Mutational analysis of a nanobody against a Streptomyces protein

The target is a maltogenic amylase-like C-terminal domain-containing protein from Streptomyces.

Target sequence: MLAFLREYEDDLVLCVHNFSRFAQPTELDLRTYDGRHPVELIGGVRFPAIGELPYLLTLQGHGFYWFRLTRVASRIGRR

Starting nanobody, numbered sequentially along the chain: EVQLVESGGGLVQTGDSLRLSCAASGSVLSNNDVAWFRQAPGKQRELVARVSSSGSTEYADFAKVRFTISRDTAKQTVYLQMSSLRPEDTAVYYCAVLLNLRLYWGQGTQVTVSS

Predicted structure:
Amino acid sequence: MLAFLREYEDDLVLCVHNFSRFAQPTELDLRTYDGRHPVELIGGVRFPAIGELPYLLTLQGHGFYWFRLTRVASRIGRR
Amino acid sequence: EVQLVESGGGLVQTGDSLRLSCAASGSVLSNNDVAWFRQAPGKQRELVARVSSSGSTEYADFAKVRFTISRDTAKQTVYLQMSSLRPEDTAVYYCAVLLNLRLYWGQGTQVTVSS
């Protein structure tokens, strides 16, 4: 299981890859990004918001997620 | 504009080798992560191999021994060398690049392995 972040300007993308044939659960420490929602780049599906707890994902065998981490809390007082 | 073009697919027999190429316009393959995926009819697209901007490589377990991903920055091309091909490797093979946090796919190249 490989997970990494890419940043360009104000955008963040989280890439998670399962190189095994077996479905694998993973717990990611994404607390730095509390308040953001992962949104899949391919299908556009919005995932639950990131919080203080470990972020749980299960990837199918040879599966992947590529997420844009979008800000929800930015509506509360940001321009 | 980014265009990715896969080539090198074809009909081969069990045990054969093929080298797939992924060519890009511009310099997009020099400093970006590139991955090969494949999709067989009726199946989900699955990760085959990845080469990072720093040159590190990762492989799906089925590919680790038989396939090699490599990058030629002078030609702006990424290769997938496939050896000991089996019928279960039959699929459309796609390359993808994450450029400026945008995902670009090629059109795919068909690999068919007969027994």
């Amino acid at each position: 299981m490989l997970a990494f972040l890419r940043e360009y300007e104000d955008d963040l993308v989280l890439c998670v890859h399962n190189f095994s044939r077996f479905a694998q659960p993973t717990e990611l420490d994404l607390r730095t990004y509390d308040g953001r929602h992962p949104v899949e780049l391919i299908g556009g599906v919005r995932f639950p918001a990131i919080g203080e707890l470990p972020y749980l994902l299960t990837l199918q065998g040879h599966g992947f997620y590529w997420f844009r981490l979008t800000r929800v809390a930015s509506r509360i007082g940001r321009r | 504009e980014v265009q990715l073009v896969e080539s090198g697919g074809g009909l081969v027999q069990t045990g054969d080798s093929l080298r797939l190429s992924c060519a890009a316009s511009g310099s997009v393959l020099s400093n970006n992560d590139v991955a090969w995926f494949r999709q067989a009819p009726g199946k989900q697209r699955e990760l085959v191999a990845r080469v990072s901007s720093s040159g590190s490589t990762e492989y799906a377990d089925f590919a680790k021994v038989r396939f090699t991903i490599s990058r030629d920055t002078a030609k702006q091309t990424v290769y997938l060398q496939m050896s000991s091909l089996r019928p279960e490797d039959t699929a459309v093979y796609y390359c993808a690049v994450l450029l400026n946090l945008r995902l670009y796919w090629g059109q795919g190249t068909q690999v068919t392995v007969s027994s």

Nothing here is measured, and all structures and effects on binding are computed predictions.

The first candidate combines D33->Q with E58->W and is a predicted loss for binding. In the starting design, which serves as the current lead, binder D33 in CDR1 forms a salt bridge with target R6, and binder E58 in CDR2 rests against target L2 and F19. The candidate cannot be placed reliably on the target. Either the missing charge or the bulky tryptophan could be responsible.

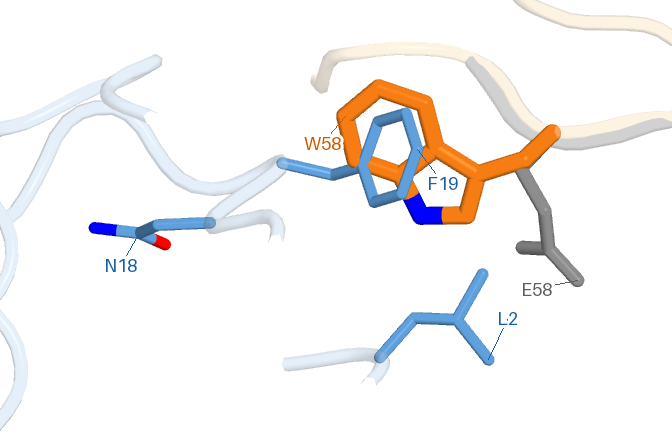
E58->W, laid onto the earlier design's pose near target L2, N18 and F19, with the old side chain gray, the new one orange and target residues blue. Throughout, dashed lines are the polar contacts of just the one model drawn; the text follows the consensus of the predictions, so the two can differ.

With R50->V and L98->F, predicted binding deteriorates relative to the current lead. Binder R50 in CDR2 lies against target L2 and F4, close to the like charge of target R6, which binder L98 in CDR3 touches. The model finds no dependable arrangement for this candidate, so the two effects cannot be separated.

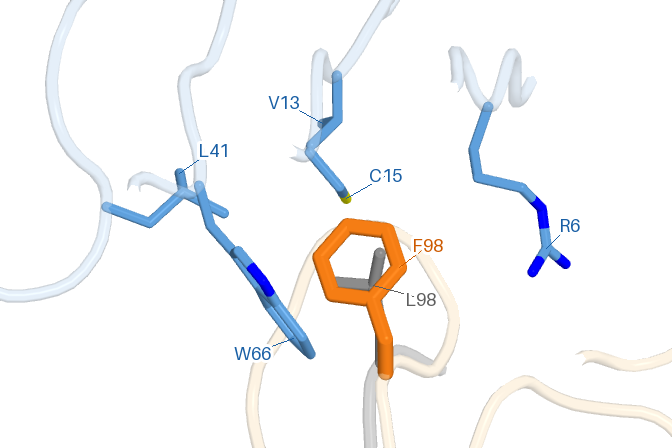
L98->F beside target R6, V13, C15, L41 and W66.

Bearing L98->Y and L101->F, the binder is expected to bind less strongly. Binder L101 in CDR3 nestles among target R6, E7, Y8, D11, L12 and V13, with a backbone hydrogen bond to target R68. Two aromatic rings may crowd this region, although the candidate's position is too uncertain to show it.

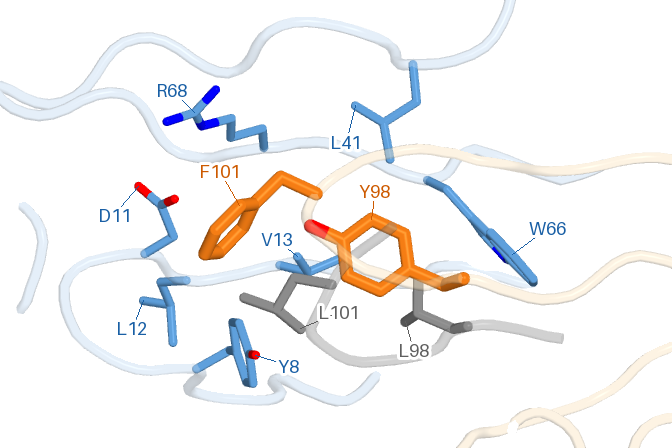
L98->Y and L101->F among target Y8, D11, L12, V13, L41, W66 and R68.

Under L103->F, computed affinity is roughly maintained. The CDR3 leucine touches target I42 and W66, whereas phenylalanine keeps W66 and exchanges I42 for target C15 and L41. Binder W105 also reaches target W66. This hydrophobic patch seems to accept either side chain, and the leucine is retained.

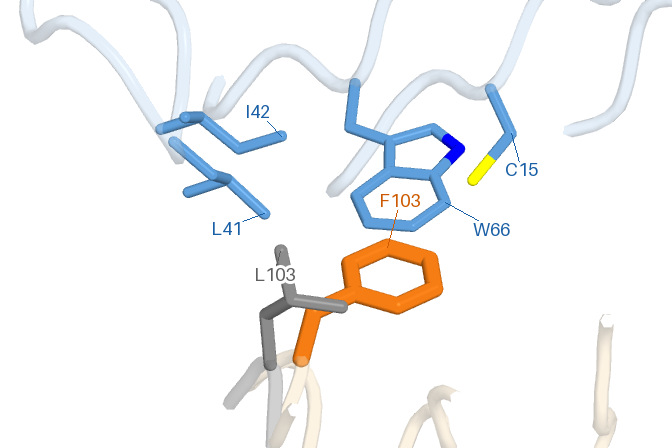
L103->F beside target C15, L41, I42 and W66.

The candidate carrying A35->Y and Y59->L has a far tighter predicted grip than before. Binder A35 in CDR1 makes no stable contact, but tyrosine lies against target H17 and W66 and hydrogen-bonds to H17. Binder L47 gains contact with target H62 and F64, and binder W105 with target W66. Position 59 in CDR2 only grazes target F19 with either residue. The contacts suggest that tyrosine fills a vacant space, though neither mutation is tested alone. Both are carried forward in what becomes the current lead.

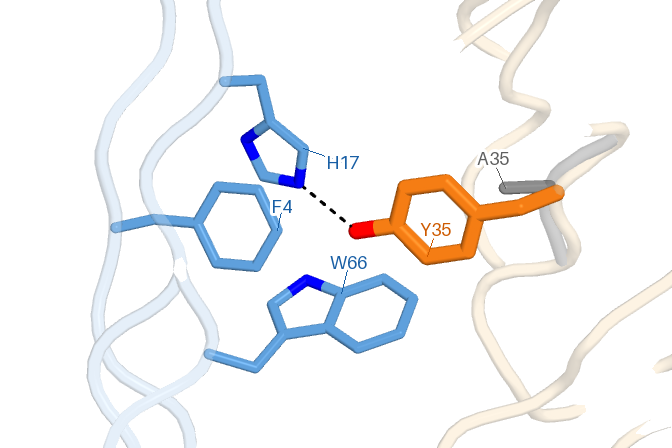
A35->Y beside target F4, H17 and W66.

R50->D is a large predicted loss for binding. Aspartate might seem a natural partner for target R6, yet the candidate has no well-defined placement. Because the arginine lies against target L2 and F4, a plausible inference is that a short, charged side chain is poorly suited to this nonpolar surface.

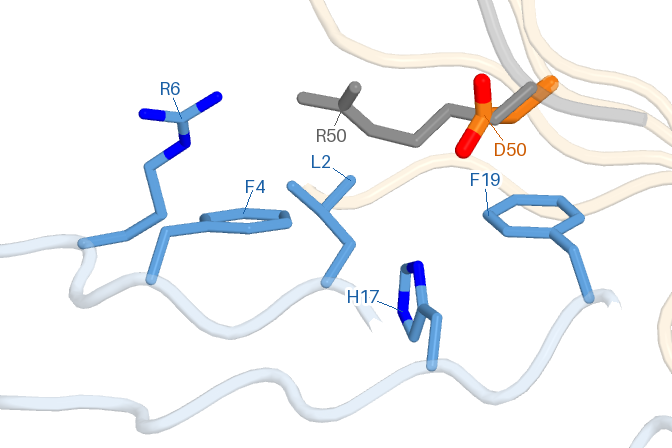
R50->D near target L2, F4, R6, H17 and F19.

With R50->L, modelled binding improves on the current lead. Leucine contacts target F4 and F19, giving up L2 and removing the positive charge near target R6. Binder D33 now touches target F4, binder Y35 adds a hydrogen bond to target W66, and binder S53 forms one to target R6, while binder L47 loses target F64. A hydrophobic side chain probably suits the two phenylalanines and lets its neighbours settle. This candidate becomes the current lead.

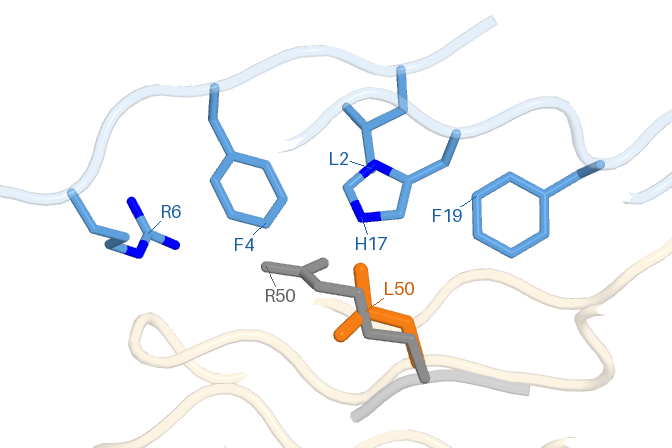
R50->L near target L2, F4, R6, H17 and F19.

Bearing D33->V and L59->I, the binder is predicted to bind less strongly. Valine keeps the contact with target F4 but cannot form the salt bridge with target R6, and isoleucine, like leucine, only brushes target F19. Binder L50 shifts from target F4 to L2 and H17, and binder E46 and L47 lie less snugly against target H62. The lost charge pair is the likeliest cause, but it is not isolated.

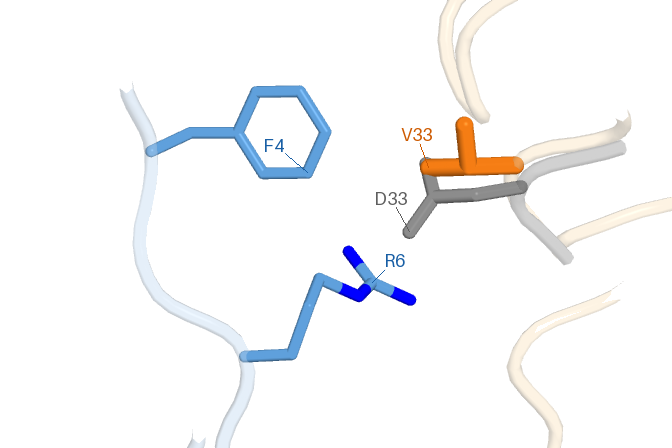
D33->V beside target F4 and R6.

Under N100->R, predicted affinity is essentially maintained. Both side chains at this CDR3 position lean on target Y8, so the longer one appears to add little. A salt bridge forms elsewhere, between binder D61 and target R21, without a clear benefit, and the current lead stands.

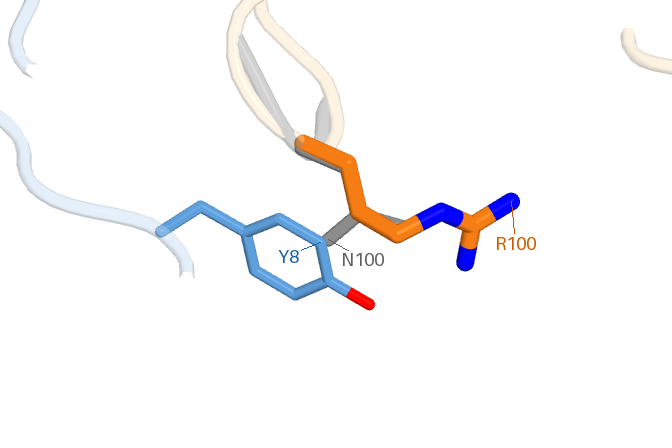
N100->R beside target Y8.

The candidate with S53->R and E58->D has a modelled grip about as tight as before. In CDR2, arginine replaces the serine's hydrogen bond to target R6 with a contact that brings like charges together. The shorter aspartate keeps target F19 but loses L2, and binder E46 and L47 lose some contact with target H62. These changes look unfavorable and do not explain the even outcome. Neither mutation is kept.

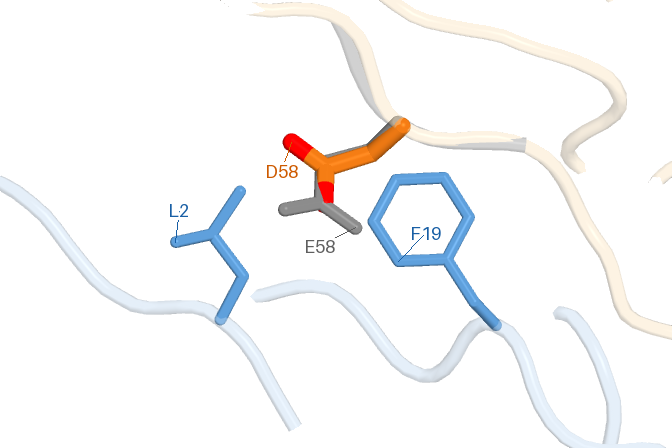
E58->D beside target L2 and F19.

Together, D33->W and Y35->M are a large predicted loss for binding. They remove the chemistry behind both the salt bridge to target R6 and the hydrogen bonds to target H17 and W66. No credible complex emerges, and the share due to each mutation is unknown.

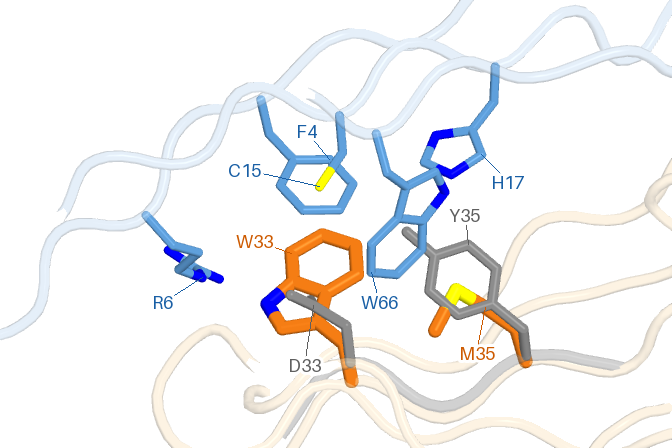
D33->W and Y35->M near target F4, R6, C15, H17 and W66.

With L59->W, computed binding deteriorates relative to the current lead. Despite its size, tryptophan has only the same glancing contact with target F19, and binder L47 regains target F64. The contacts do not account for the decline.

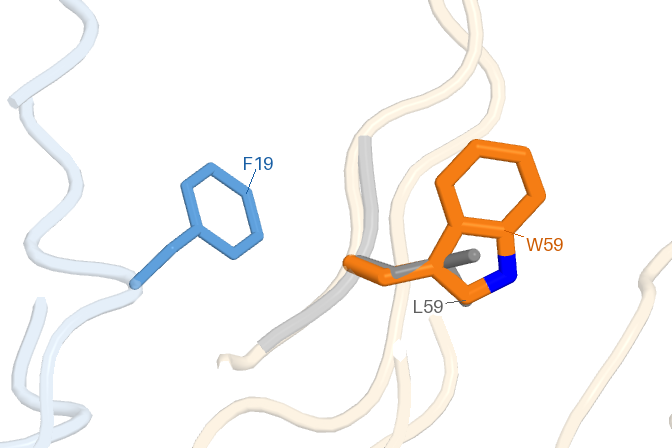
L59->W near target F19.

Bearing Y35->N and L101->R, the binder is expected to bind far less strongly. Asparagine still touches target W66 but loses H17 and the tyrosine's hydrogen bonds. Arginine forms a salt bridge with target D11, but gives up the leucine's other contacts and sits near the like charge of target R68. Binder S53 also loses its bond to target R6. The new charge pair, and new contacts from binder L50 and L98, apparently cannot replace the close fit at the mutated sites.

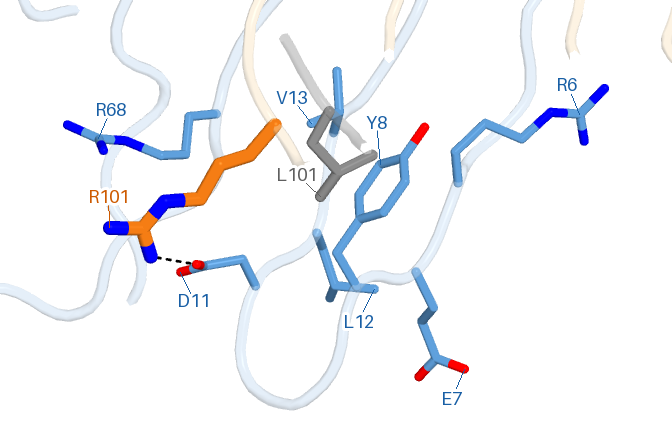
L101->R among target R6, E7, Y8, D11, L12, V13 and R68.

When L98->Y and L101->F are applied to the current lead, predicted affinity is greatly worsened. Tyrosine leaves target R6 for Y8, V13 and L41 and hydrogen-bonds to target D11. Phenylalanine touches only target D11 and R68, without the backbone hydrogen bond. Binder N100 loses target Y8, and binder S53 its bond to target R6. The rings seem to displace the loop from the site that leucine fills, consistent with this pair's earlier result.

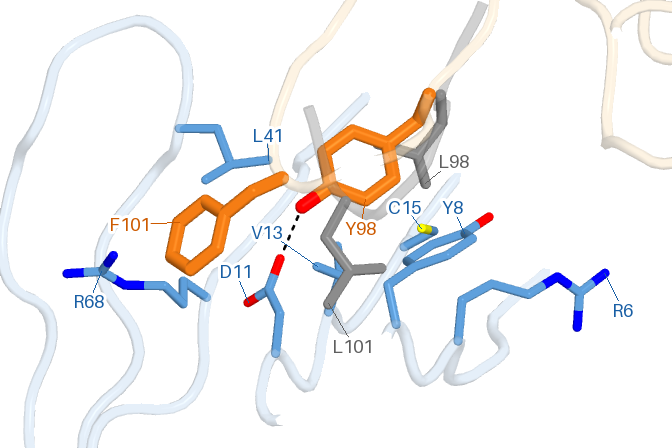
L98->Y and L101->F among target R6, Y8, D11, V13, C15, L41 and R68.

The candidate with L50->R and E58->T has a far looser predicted grip than before. Arginine trades target F4 and F19 for L2 and again approaches target R6, while threonine keeps target F19 but loses L2. The neighbouring contacts that binder D33, Y35 and S53 gained with L50 disappear. This reversal supports a preference for leucine at position 50, though threonine may contribute.

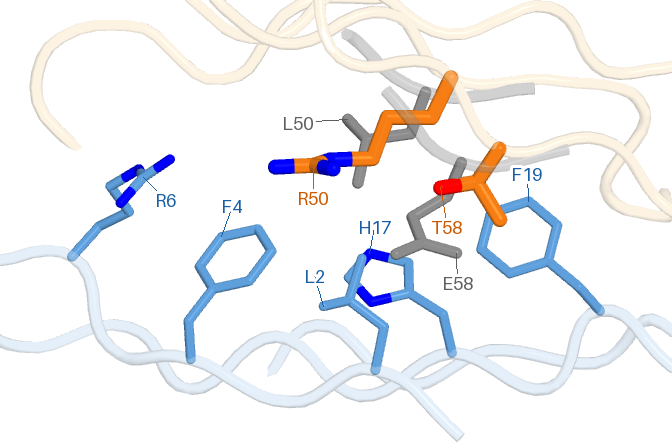
L50->R and E58->T near target L2, F4, R6, H17 and F19.

The combination of L99->Y and N100->R is a predicted gain for binding. Binder R100 now hydrogen-bonds to target Y8 as well as resting on it, while position 99 in CDR3 makes no lasting contact with either residue. Since N100->R alone changes little, the tyrosine appears to matter, perhaps by shaping the loop so that the arginine can bond. Both mutations enter the current lead.

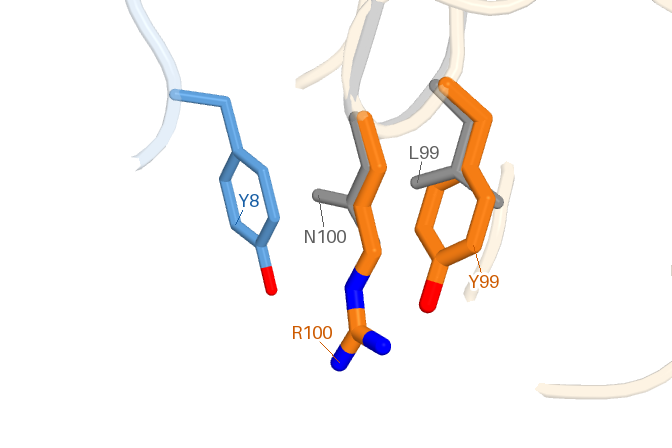
L99->Y and N100->R near target Y8.

With L98->G, modelled binding deteriorates relative to the current lead. Glycine loses the contact with target R6 and scarcely reaches target W66. Binder F37 and W105 also lose W66, although W105 gains target F64. Removing the side chain may leave a gap and make CDR3 more flexible.

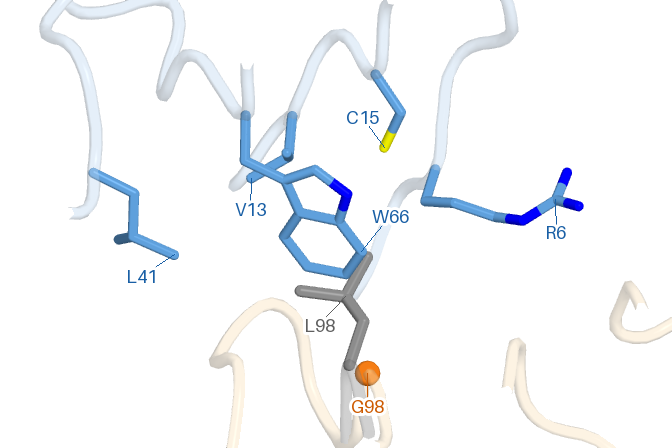
L98->G near target R6, V13, C15, L41 and W66.

Bearing L50->E, the binder is predicted to bind far less strongly. Glutamate keeps target F19 but loses F4 and forms no salt bridge with target R6. Binder Y35 loses its hydrogen bond to target H17, binder L47 draws back from target H62, and binder E58 leaves target L2, while binder L98 gains target W66. As with aspartate, placing a charge on this nonpolar surface is probably costly.

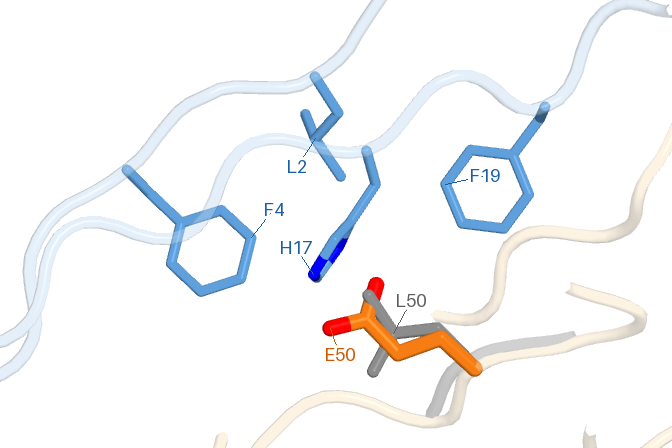
L50->E near target L2, F4, H17 and F19.

The best design overall carries A35->Y, R50->L, Y59->L, L99->Y and N100->R. It is predicted to bind far better than the starting nanobody, through a confidently modelled interface.

Final sequence: EVQLVESGGGLVQTGDSLRLSCAASGSVLSNNDVYWFRQAPGKQRELVALVSSSGSTELADFAKVRFTISRDTAKQTVYLQMSSLRPEDTAVYYCAVLYRLRLYWGQGTQVTVSS

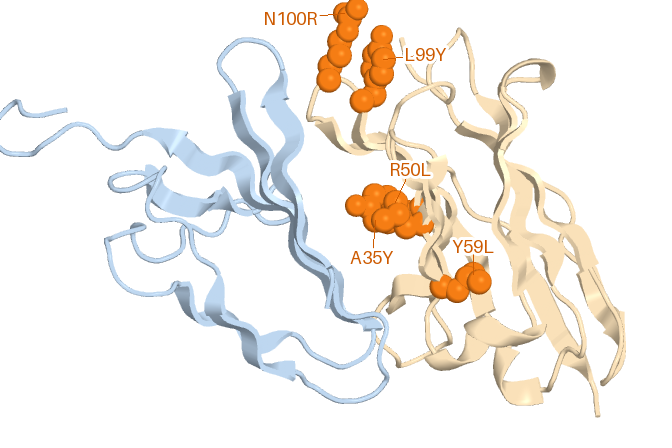
The whole final complex, with the target pale blue, the binder pale orange and the side chains that differ from the start as orange spheres.

The predictions favor a binder that covers the target's exposed strands with well-fitted hydrophobic side chains and a few polar bonds. Binder position 35 suits a tyrosine that bonds to target H17 and W66, and position 50 a leucine against target F4 and F19. An aspartate at binder 33 pairs with target R6. In CDR3, the favored residues are leucine at 98 and 101, tyrosine at 99 together with arginine at 100 facing target Y8, and leucine or phenylalanine at 103. Untested framework residues complete the interface, with binder F37 and W105 on target W66, and binder E46, L47, D61 and F62 around target H62.

The predictions argue against charge at binder position 50, glycine at 98, tryptophan at 59 and paired aromatic rings at 98 and 101. Every candidate that replaces binder D33, Y35 or L101 also fares worse, although each carries a second mutation that may share the responsibility.